User: The target is the putative replication termination protein from Jenstvirus jenst.

Target sequence: MMKRNNRERNFLTKQRAFLKVYLITKIKKGRSYGLQLARELADEFIRDGFVPTSAEVYRSLDELVEQGIVSRHTQLQEGTEKKPIIIYKISDLHRADSYLQLVQQDLKRSQRLIEKALKDNFHK

Starting minibinder: GVENLSVDSSPNKLYGAVRVTQGDESFEVAYIVDIDSPSDKTEFYDMGLAENALTDDDMRQIAEIIAENAEEDDGLNAEDLVDILYDLLSQ

Backbone model:
Amino acid sequence: MMKRNNRERNFLTKQRAFLKVYLITKIKKGRSYGLQLARELADEFIRDGFVPTSAEVYRSLDELVEQGIVSRHTQLQEGTEKKPIIIYKISDLHRADSYLQLVQQDLKRSQRLIEKALKDNFHK
Amino acid sequence: GVENLSVDSSPNKLYGAVRVTQGDESFEVAYIVDIDSPSDKTEFYDMGLAENALTDDDMRQIAEIIAENAEEDDGLNAEDLVDILYDLLSQ
Repeated sequence: MMKRNNRERNFLTKQRAFLKVYLITKIKKGRSYGLQLARELADEFIRDGFVPTSAEVYRSLDELVEQGIVSRHTQLQEGTEKKPIIIYKISDLHRADSYLQLVQQDLKRSQRLIEKALKDNFHK
Repeated sequence: GVENLSVDSSPNKLYGAVRVTQGDESFEVAYIVDIDSPSDKTEFYDMGLAENALTDDDMRQIAEIIAENAEEDDGLNAEDLVDILYDLLSQ
């Protein structure tokens, strides 16, 4: 029922692909913890009314792992036998770049459609 | 205490996060539950960043929240899922 919700109806902006582009870019730059990624994305988009939940971020990370774009690594314990920490790294740079190129094409098409609608239907 | 923050799902996985509060400190625990193999493929994230270990009450509350979020999924008994999740958290 809800499977055809805002994600499927929002054809001009693929929200999950949009999120994944930011995740890939931040992981390339050395951001490796899921909680840090989620906090940074929330801060970046709060003014635009798009604040991905932690669940959405972890789902997107999981999908990137399944696609072979990123990998999870266990960071071993230090001294006190604390529980392991999971970090993310780019697993296959070619797959990551190919994914980014595909999403870029979709974003440019969506931009053109949005610009056309604004020009054709709205005036200052 | 423990509070639910967010839930998302795919056909075979439940994604979520809870906030754990222990006195003046709080942190998030994120999870991925595999509906088909919850004991073998369920993972918890960011627990290693917490200053203190989860208490037994924290672990039970987390397990109960996740089992409630997984309610309505076919094939999972909620009481069994709570036991599985508690065992995983207590490791």

All structures and binding effects here are computational predictions, with no experimental measurements behind them.

Is there any binding benefit from V7W/D8Q?

Model: None; the pair is a predicted liability. In the binder's first strand, Asp8 forms salt bridges with the target's Arg16 and Arg59, whereas neutral Gln8 manages a hydrogen bond to Arg59. Position 7 only grazes the target's Ala55 either way, and the hydrogen bonds from binder Ser6 and Leu89 disappear. Losing the charge may matter, though the substitutions are not separated.

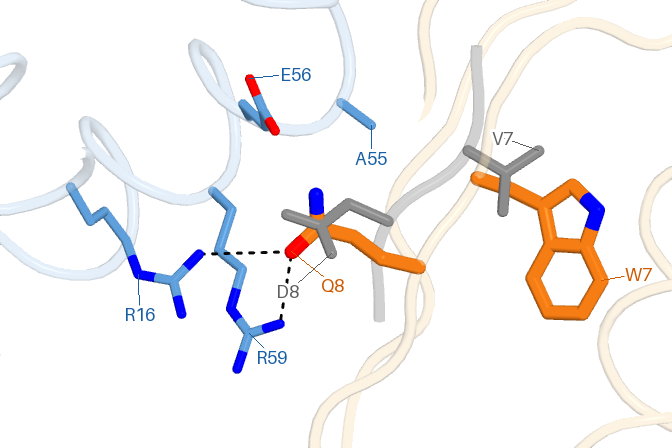
V7W/D8Q near target Arg16, Ala55, Glu56 and Arg59, with old side chains gray, new ones orange and target residues blue. Throughout, dashed lines are the polar contacts of just the one model drawn; the text counts only contacts that most of the models share.

User: If the binder carried K13E/A30F, would its binding get stronger?

Model: No, it is predicted to weaken sharply, leaving no reliable binding mode. Binder Lys13, in the second strand, pairs with the target's Asp62 and Glu66, which would probably repel a glutamate. Ala30, in the third strand, rests against the target's Tyr58, where phenylalanine may not fit.

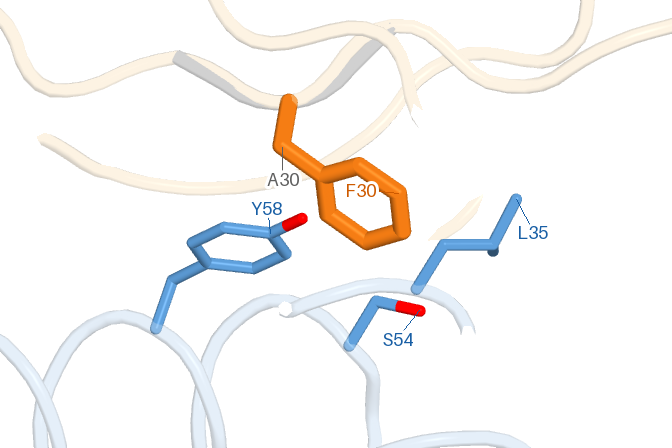
A30F, overlaid on the earlier pose, with target Leu35, Ser54 and Tyr58.

User: Summarise the binding consequence of the K13H/A30D variant.

Model: Greatly reduced predicted binding, again with an uncertain placement. Histidine is shorter than lysine and mostly neutral, a poor partner for the target's acids, while Asp30 would put a charge against the target's Tyr58 ring. Either could be responsible.

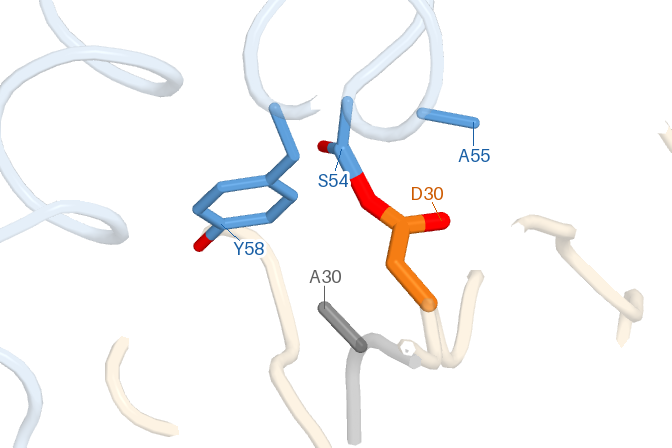
A30D with target Ser54, Ala55 and Tyr58.

User: Which direction does affinity move with Y45R/D46V?

Model: Steeply downward in the prediction, and the complex is no longer dependably modelled. In the binder's fourth strand, Tyr45 lies against the target's Tyr58, Arg72 and Ile86 and hydrogen-bonds to Arg72, which might repel another arginine. Valine also cannot reproduce binder Asp46's hydrogen bond to Tyr58.

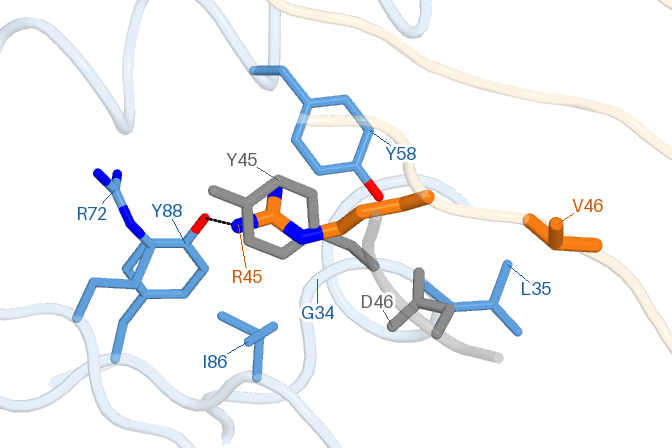
Y45R/D46V with target Leu35, Tyr58, Arg72 and Ile86.

User: Is N52S/D73Y expected to be affinity-enhancing or affinity-reducing?

Model: Expected to be enhancing, so this variant becomes the current lead. Neither binder position 52, in a loop, nor 73, in the first helix, touches the target consistently before or after. Binder Tyr15 even loses its contact with the target's Ala55, so the contacts do not explain the gain.

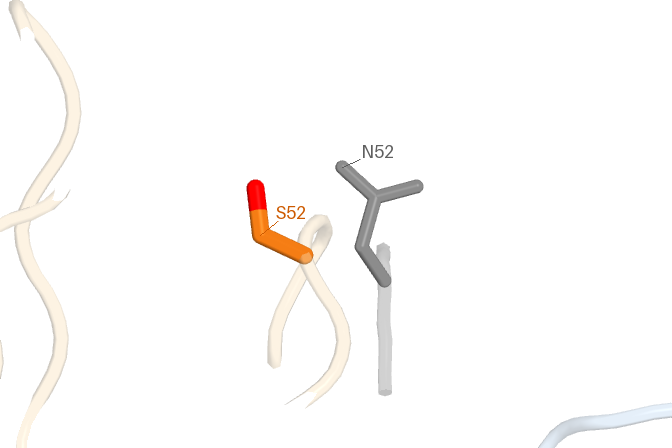
N52S, with no target residue near enough to draw.

User: Would the binder bind better or worse after S6L?

Model: Much worse than the current lead, the prediction suggests, with no convincing docked arrangement. Binder Ser6 nestles against the target's Thr53 and hydrogen-bonds to the backbone of Ala55. Leucine is larger and lacks a hydroxyl, so this spot seems to suit a small polar side chain.

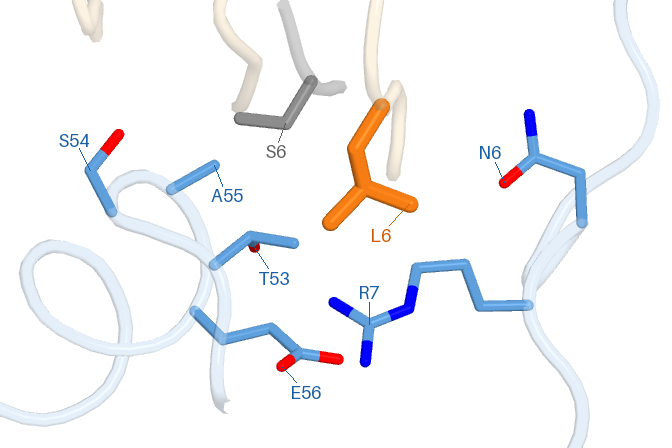
S6L with target Thr53, Ser54, Ala55 and Glu56.

User: Does Y15E/D46L bring any binding benefit?

Model: None. It is a severe predicted liability and leaves the binder's position unresolved. Binder Tyr15 lies across the target's Tyr58, Arg59 and Asp62, hydrogen-bonding to Asp62; glutamate would remove the ring and bring like charges together. In the current lead, Asp46 hydrogen-bonds to the target's Tyr58 and Leu35 backbone, which a leucine side chain cannot do.

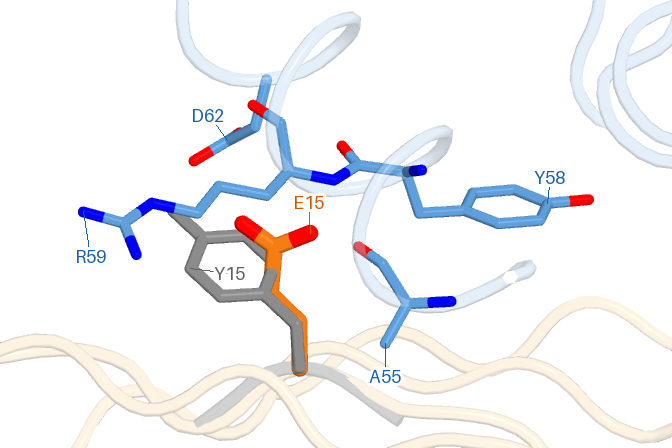
Y15E, overlaid on the earlier pose, with target Ala55, Tyr58, Arg59 and Asp62.

User: Would G16F/E28M make binding stronger?

Model: No, predicted binding stays about the same, and the current lead is kept. Binder Met28 retains Glu28's contact with the target's Leu35 but gives up its hydrogen bond to Ser54. Phe16, like glycine, only brushes the target's Ala55. The binder shifts, and its Phe44 takes over from Tyr45 against the target's Tyr58, Arg72 and Ile86, perhaps offsetting the lost bond.

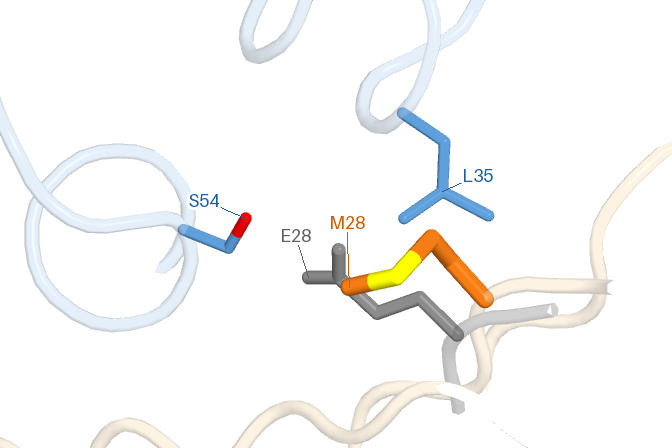
E28M with target Leu35 and Ser54.

User: What is the binding consequence of Y15Q/E28F?

Model: Much reduced binding is predicted, without a trustworthy pose. Glutamine can hydrogen-bond but lacks the broad surface that binder Tyr15 lays on the target's helix. Phe28 would put a rigid ring where a flexible chain meets the target's Leu35 and Ser54. Both may contribute.

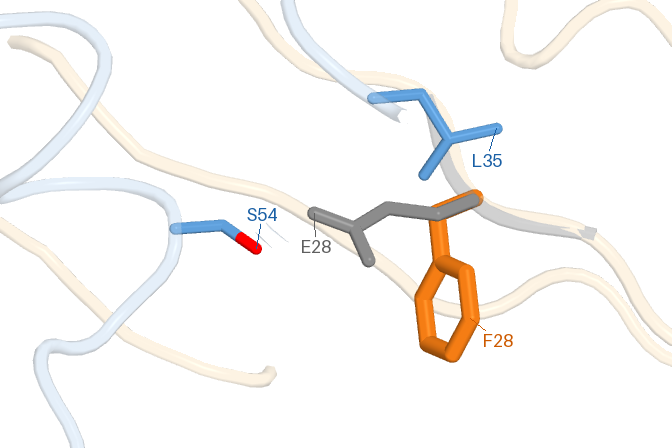
E28F, overlaid on the earlier pose, with target Leu35 and Ser54.

User: Which way does affinity move with E28Y?

Model: Far downward, as modelled, and the binder finds no well-defined position. Since the methionine variant holds up without hydrogen-bonding to the target's Ser54, losing that bond is probably not the whole cause. An aromatic ring may simply fit badly beside the target's Leu35.

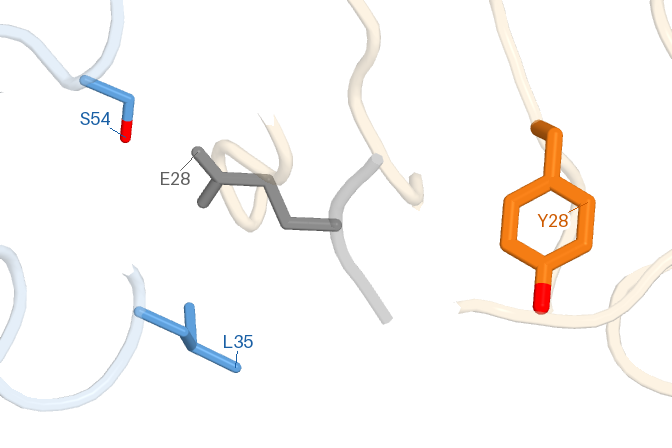
E28Y, overlaid on the earlier pose, with target Leu35 and Ser54.

User: Should M47Q/L76F enhance or reduce affinity?

Model: It is expected to reduce it. Both positions are in binder loops, and neither makes lasting target contact in the current lead or the variant. The contacts offer no explanation, though loop shape could be involved.

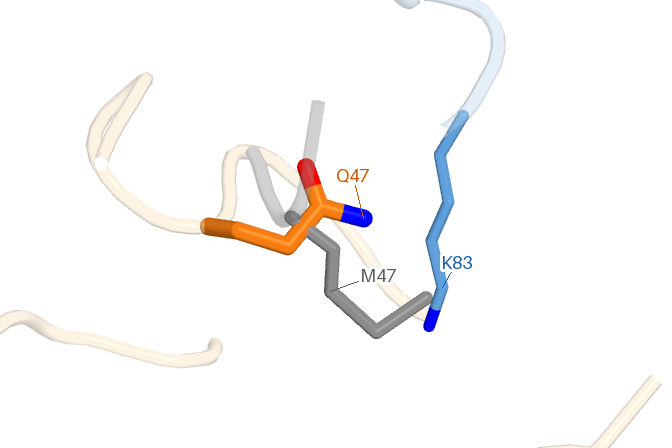
M47Q with target Lys83.

User: Is binding better or worse with D46L alone?

Model: Far worse, by prediction. Binder Asp46 touches the target's Leu35 and hydrogen-bonds to its backbone and to Tyr58. Leu46 loses all of this and leans on the target's Lys83 instead. That points to a need for a polar group here, consistent with the earlier variants carrying valine or leucine.

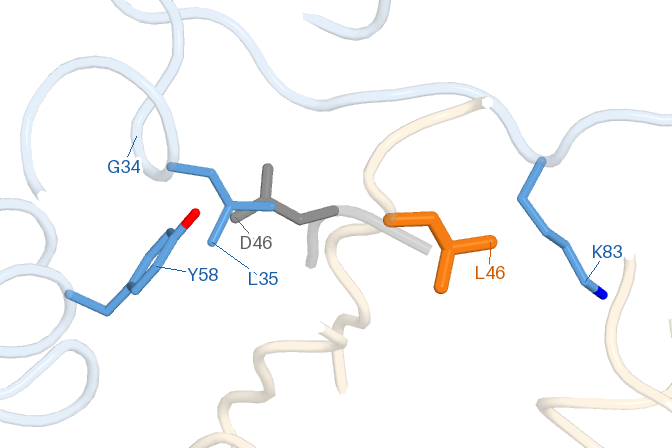
D46L with target Gly34, Leu35, Tyr58 and Lys83.

User: Is anything gained in binding from L49D/D80E?

Model: No, the pair is a predicted liability. The binder's loop residue Leu49 meets the target's Ile85, a hydrophobic contact that aspartate loses, and binder Glu28 also comes away from the target's Leu35. Position 80, in the binder's second helix, has no regular target contact either way. The lost packing is a plausible cause, but it is not isolated.

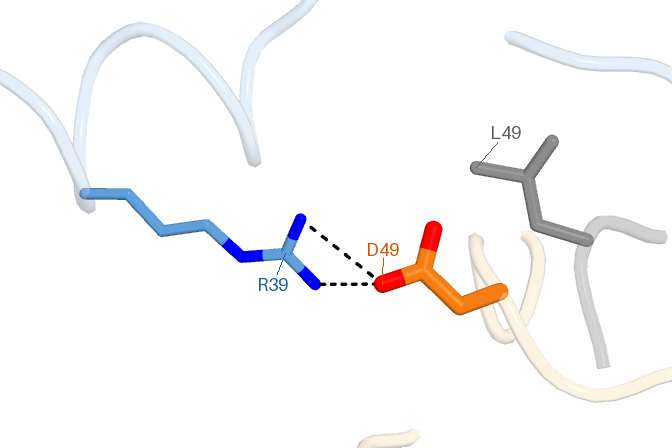
L49D, with the earlier binder overlaid on the new pose, and target Arg39.

User: If the binder carried Y15K, would it bind more strongly?

Model: No, predicted binding weakens drastically, and no credible pose remains. Lysine might pair with the target's Asp62, but it would also sit near Arg59 and offer no ring to Tyr58. Together with the glutamate and glutamine variants, this suggests that binder Tyr15's aromatic surface matters.

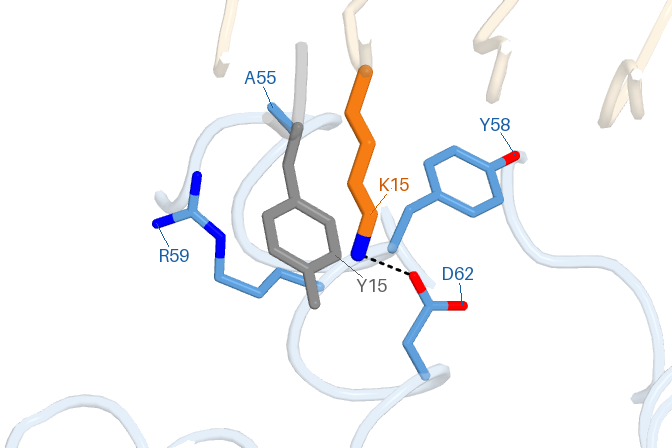
Y15K with target Ala55, Tyr58, Arg59 and Asp62.

User: Summarise what D8E does to binding.

Model: Reduced binding, according to the prediction. Binder Glu8 keeps the salt bridges to the target's Arg16 and Arg59 and the contact with Ala55, but it now presses against the target's Glu56, and the pose shifts. The extra length probably brings like charges too close.

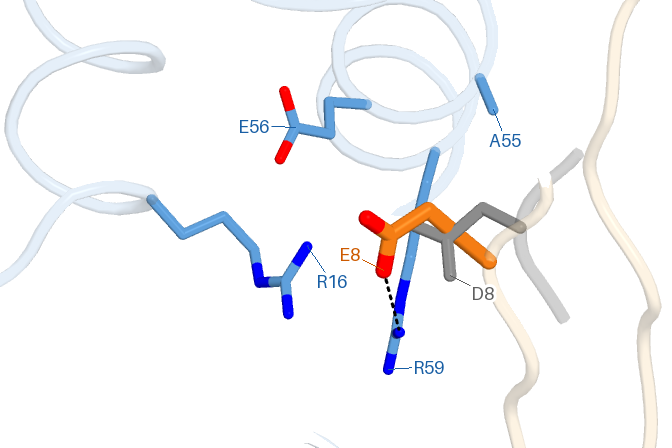
D8E with target Arg16, Ala55, Glu56 and Arg59.

User: In which direction does D34K move affinity?

Model: Upward in the prediction, and D34K joins N52S/D73Y in the current lead. Position 34, in the binder's third strand, makes no persistent target contact with either charge, so the effect seems indirect. The binder resettles: its Tyr15 regains the target's Ala55, and its Ile32 and Asp46 pack against the target's Tyr58. Meanwhile, binder Tyr45 leaves Tyr58 and Ile86, and Asp46 loses its bond to the target's Leu35 backbone.

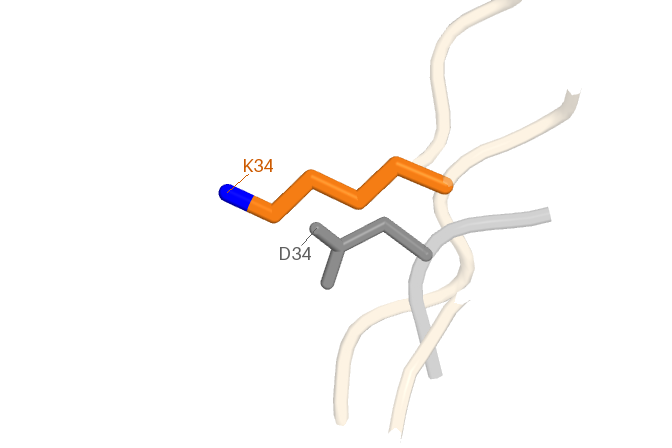
D34K, with no target residue near enough to draw.

User: Is F44E/N69D expected to enhance or reduce affinity?

Model: Expected to reduce it greatly. Binder Phe44, in the fourth strand, has no stable target contact in the current lead, while Glu44 forms a salt bridge with the target's Arg72. Binder Asp46 gains contact with the target's Leu35, and binder Ser90 a backbone hydrogen bond to Lys82. Position 69, in the binder's first helix, stays off the interface. These added contacts do not account for the drop.

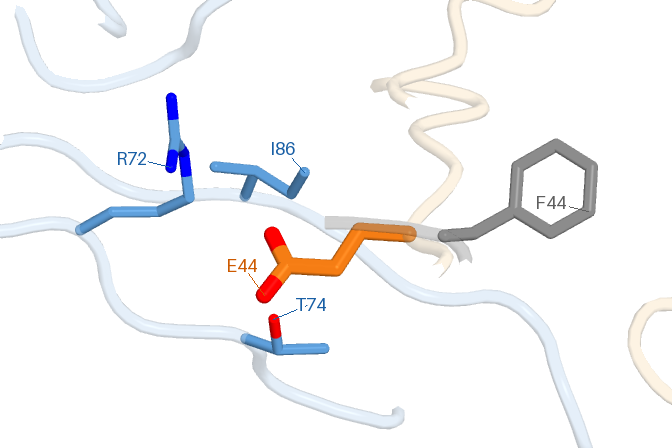
F44E with target Arg72, Thr74 and Ile86.

User: Would the binder do better or worse with F44E/D58E?

Model: Worse, as predicted. Here binder Glu44 rests against the target's Arg72 without a salt bridge and hydrogen-bonds to Thr74, while binder Asp8 gains a salt bridge to the target's Arg16. The binder's position 58, in its first helix, has no sustained target contact before or after. Again the contacts leave the loss unexplained.

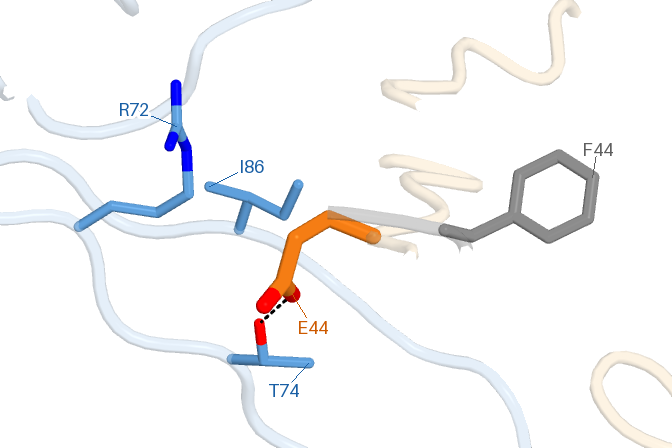
F44E with target Arg72, Thr74 and Ile86.

User: Is there any binding benefit from E43L/F44E?

Model: Yes, a predicted benefit, and the variant becomes the current lead. Binder Glu44 now makes both the salt bridge to the target's Arg72 and the hydrogen bond to Thr74, while position 43 stays out of contact. Binder Ile32 moves from the target's Tyr58 and Asp62 to Arg72, Met47 meets the target's Pro84, and Gln91 gains a backbone hydrogen bond to Lys82. Removing the neighbouring negative charge may help Glu44 settle, but neither substitution is tested alone.

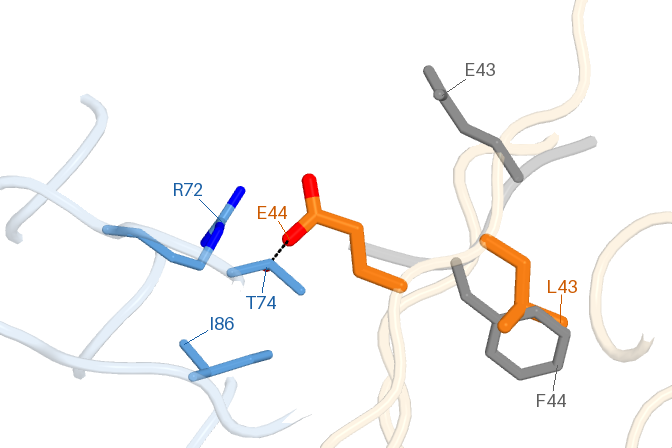
E43L/F44E with target Arg72, Thr74 and Ile86.

User: Which design is best overall, and what does this target want from a binder?

Model: The best carries D34K/E43L/F44E/N52S/D73Y. It is predicted to bind far better than the start, with a confidently modelled interface.

Final sequence: GVENLSVDSSPNKLYGAVRVTQGDESFEVAYIVKIDSPSDKTLEYDMGLAESALTDDDMRQIAEIIAENAEEYDGLNAEDLVDILYDLLSQ

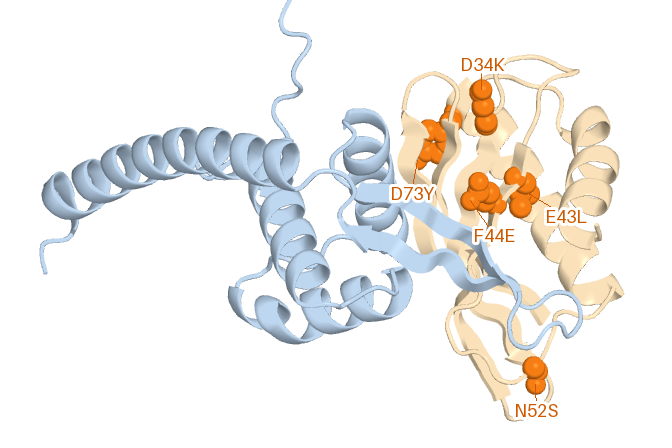
The final complex, with the target pale blue, the binder pale orange and side chains that differ from the start as orange spheres.

The predictions favor keeping the binder's original contacts along the target helix from Ser54 to Glu66. That means small, polar Ser6 at the target's Thr53 and Ala55, short, acidic Asp8 at Arg59, and aromatic Tyr15 across Ala55, Tyr58, Arg59 and Asp62. Binder position 28 appears to need a flexible chain beside the target's Leu35. Positive Lys13 at the target's Asp62 and Glu66, and small Ala30 at Tyr58, also look worth keeping, although they are only changed together.

Toward the target's strands, the predictions favor polar Asp46, which in the final design hydrogen-bonds to the target's Tyr58 and Ile86 backbone. Binder Glu44 complements the target's Arg72 and Thr74, but improves the prediction only in the variant with Leu43. Binder Tyr45 and Met47 add packing against the target's Pro84.

They disfavor leucine at binder positions 6 and 46, a longer acid at 8, losing the ring at 15 and adding one at 28. Most retained substitutions make no direct target contact, so positions away from the interface deserve attention too, while a new salt bridge does not guarantee better predicted binding.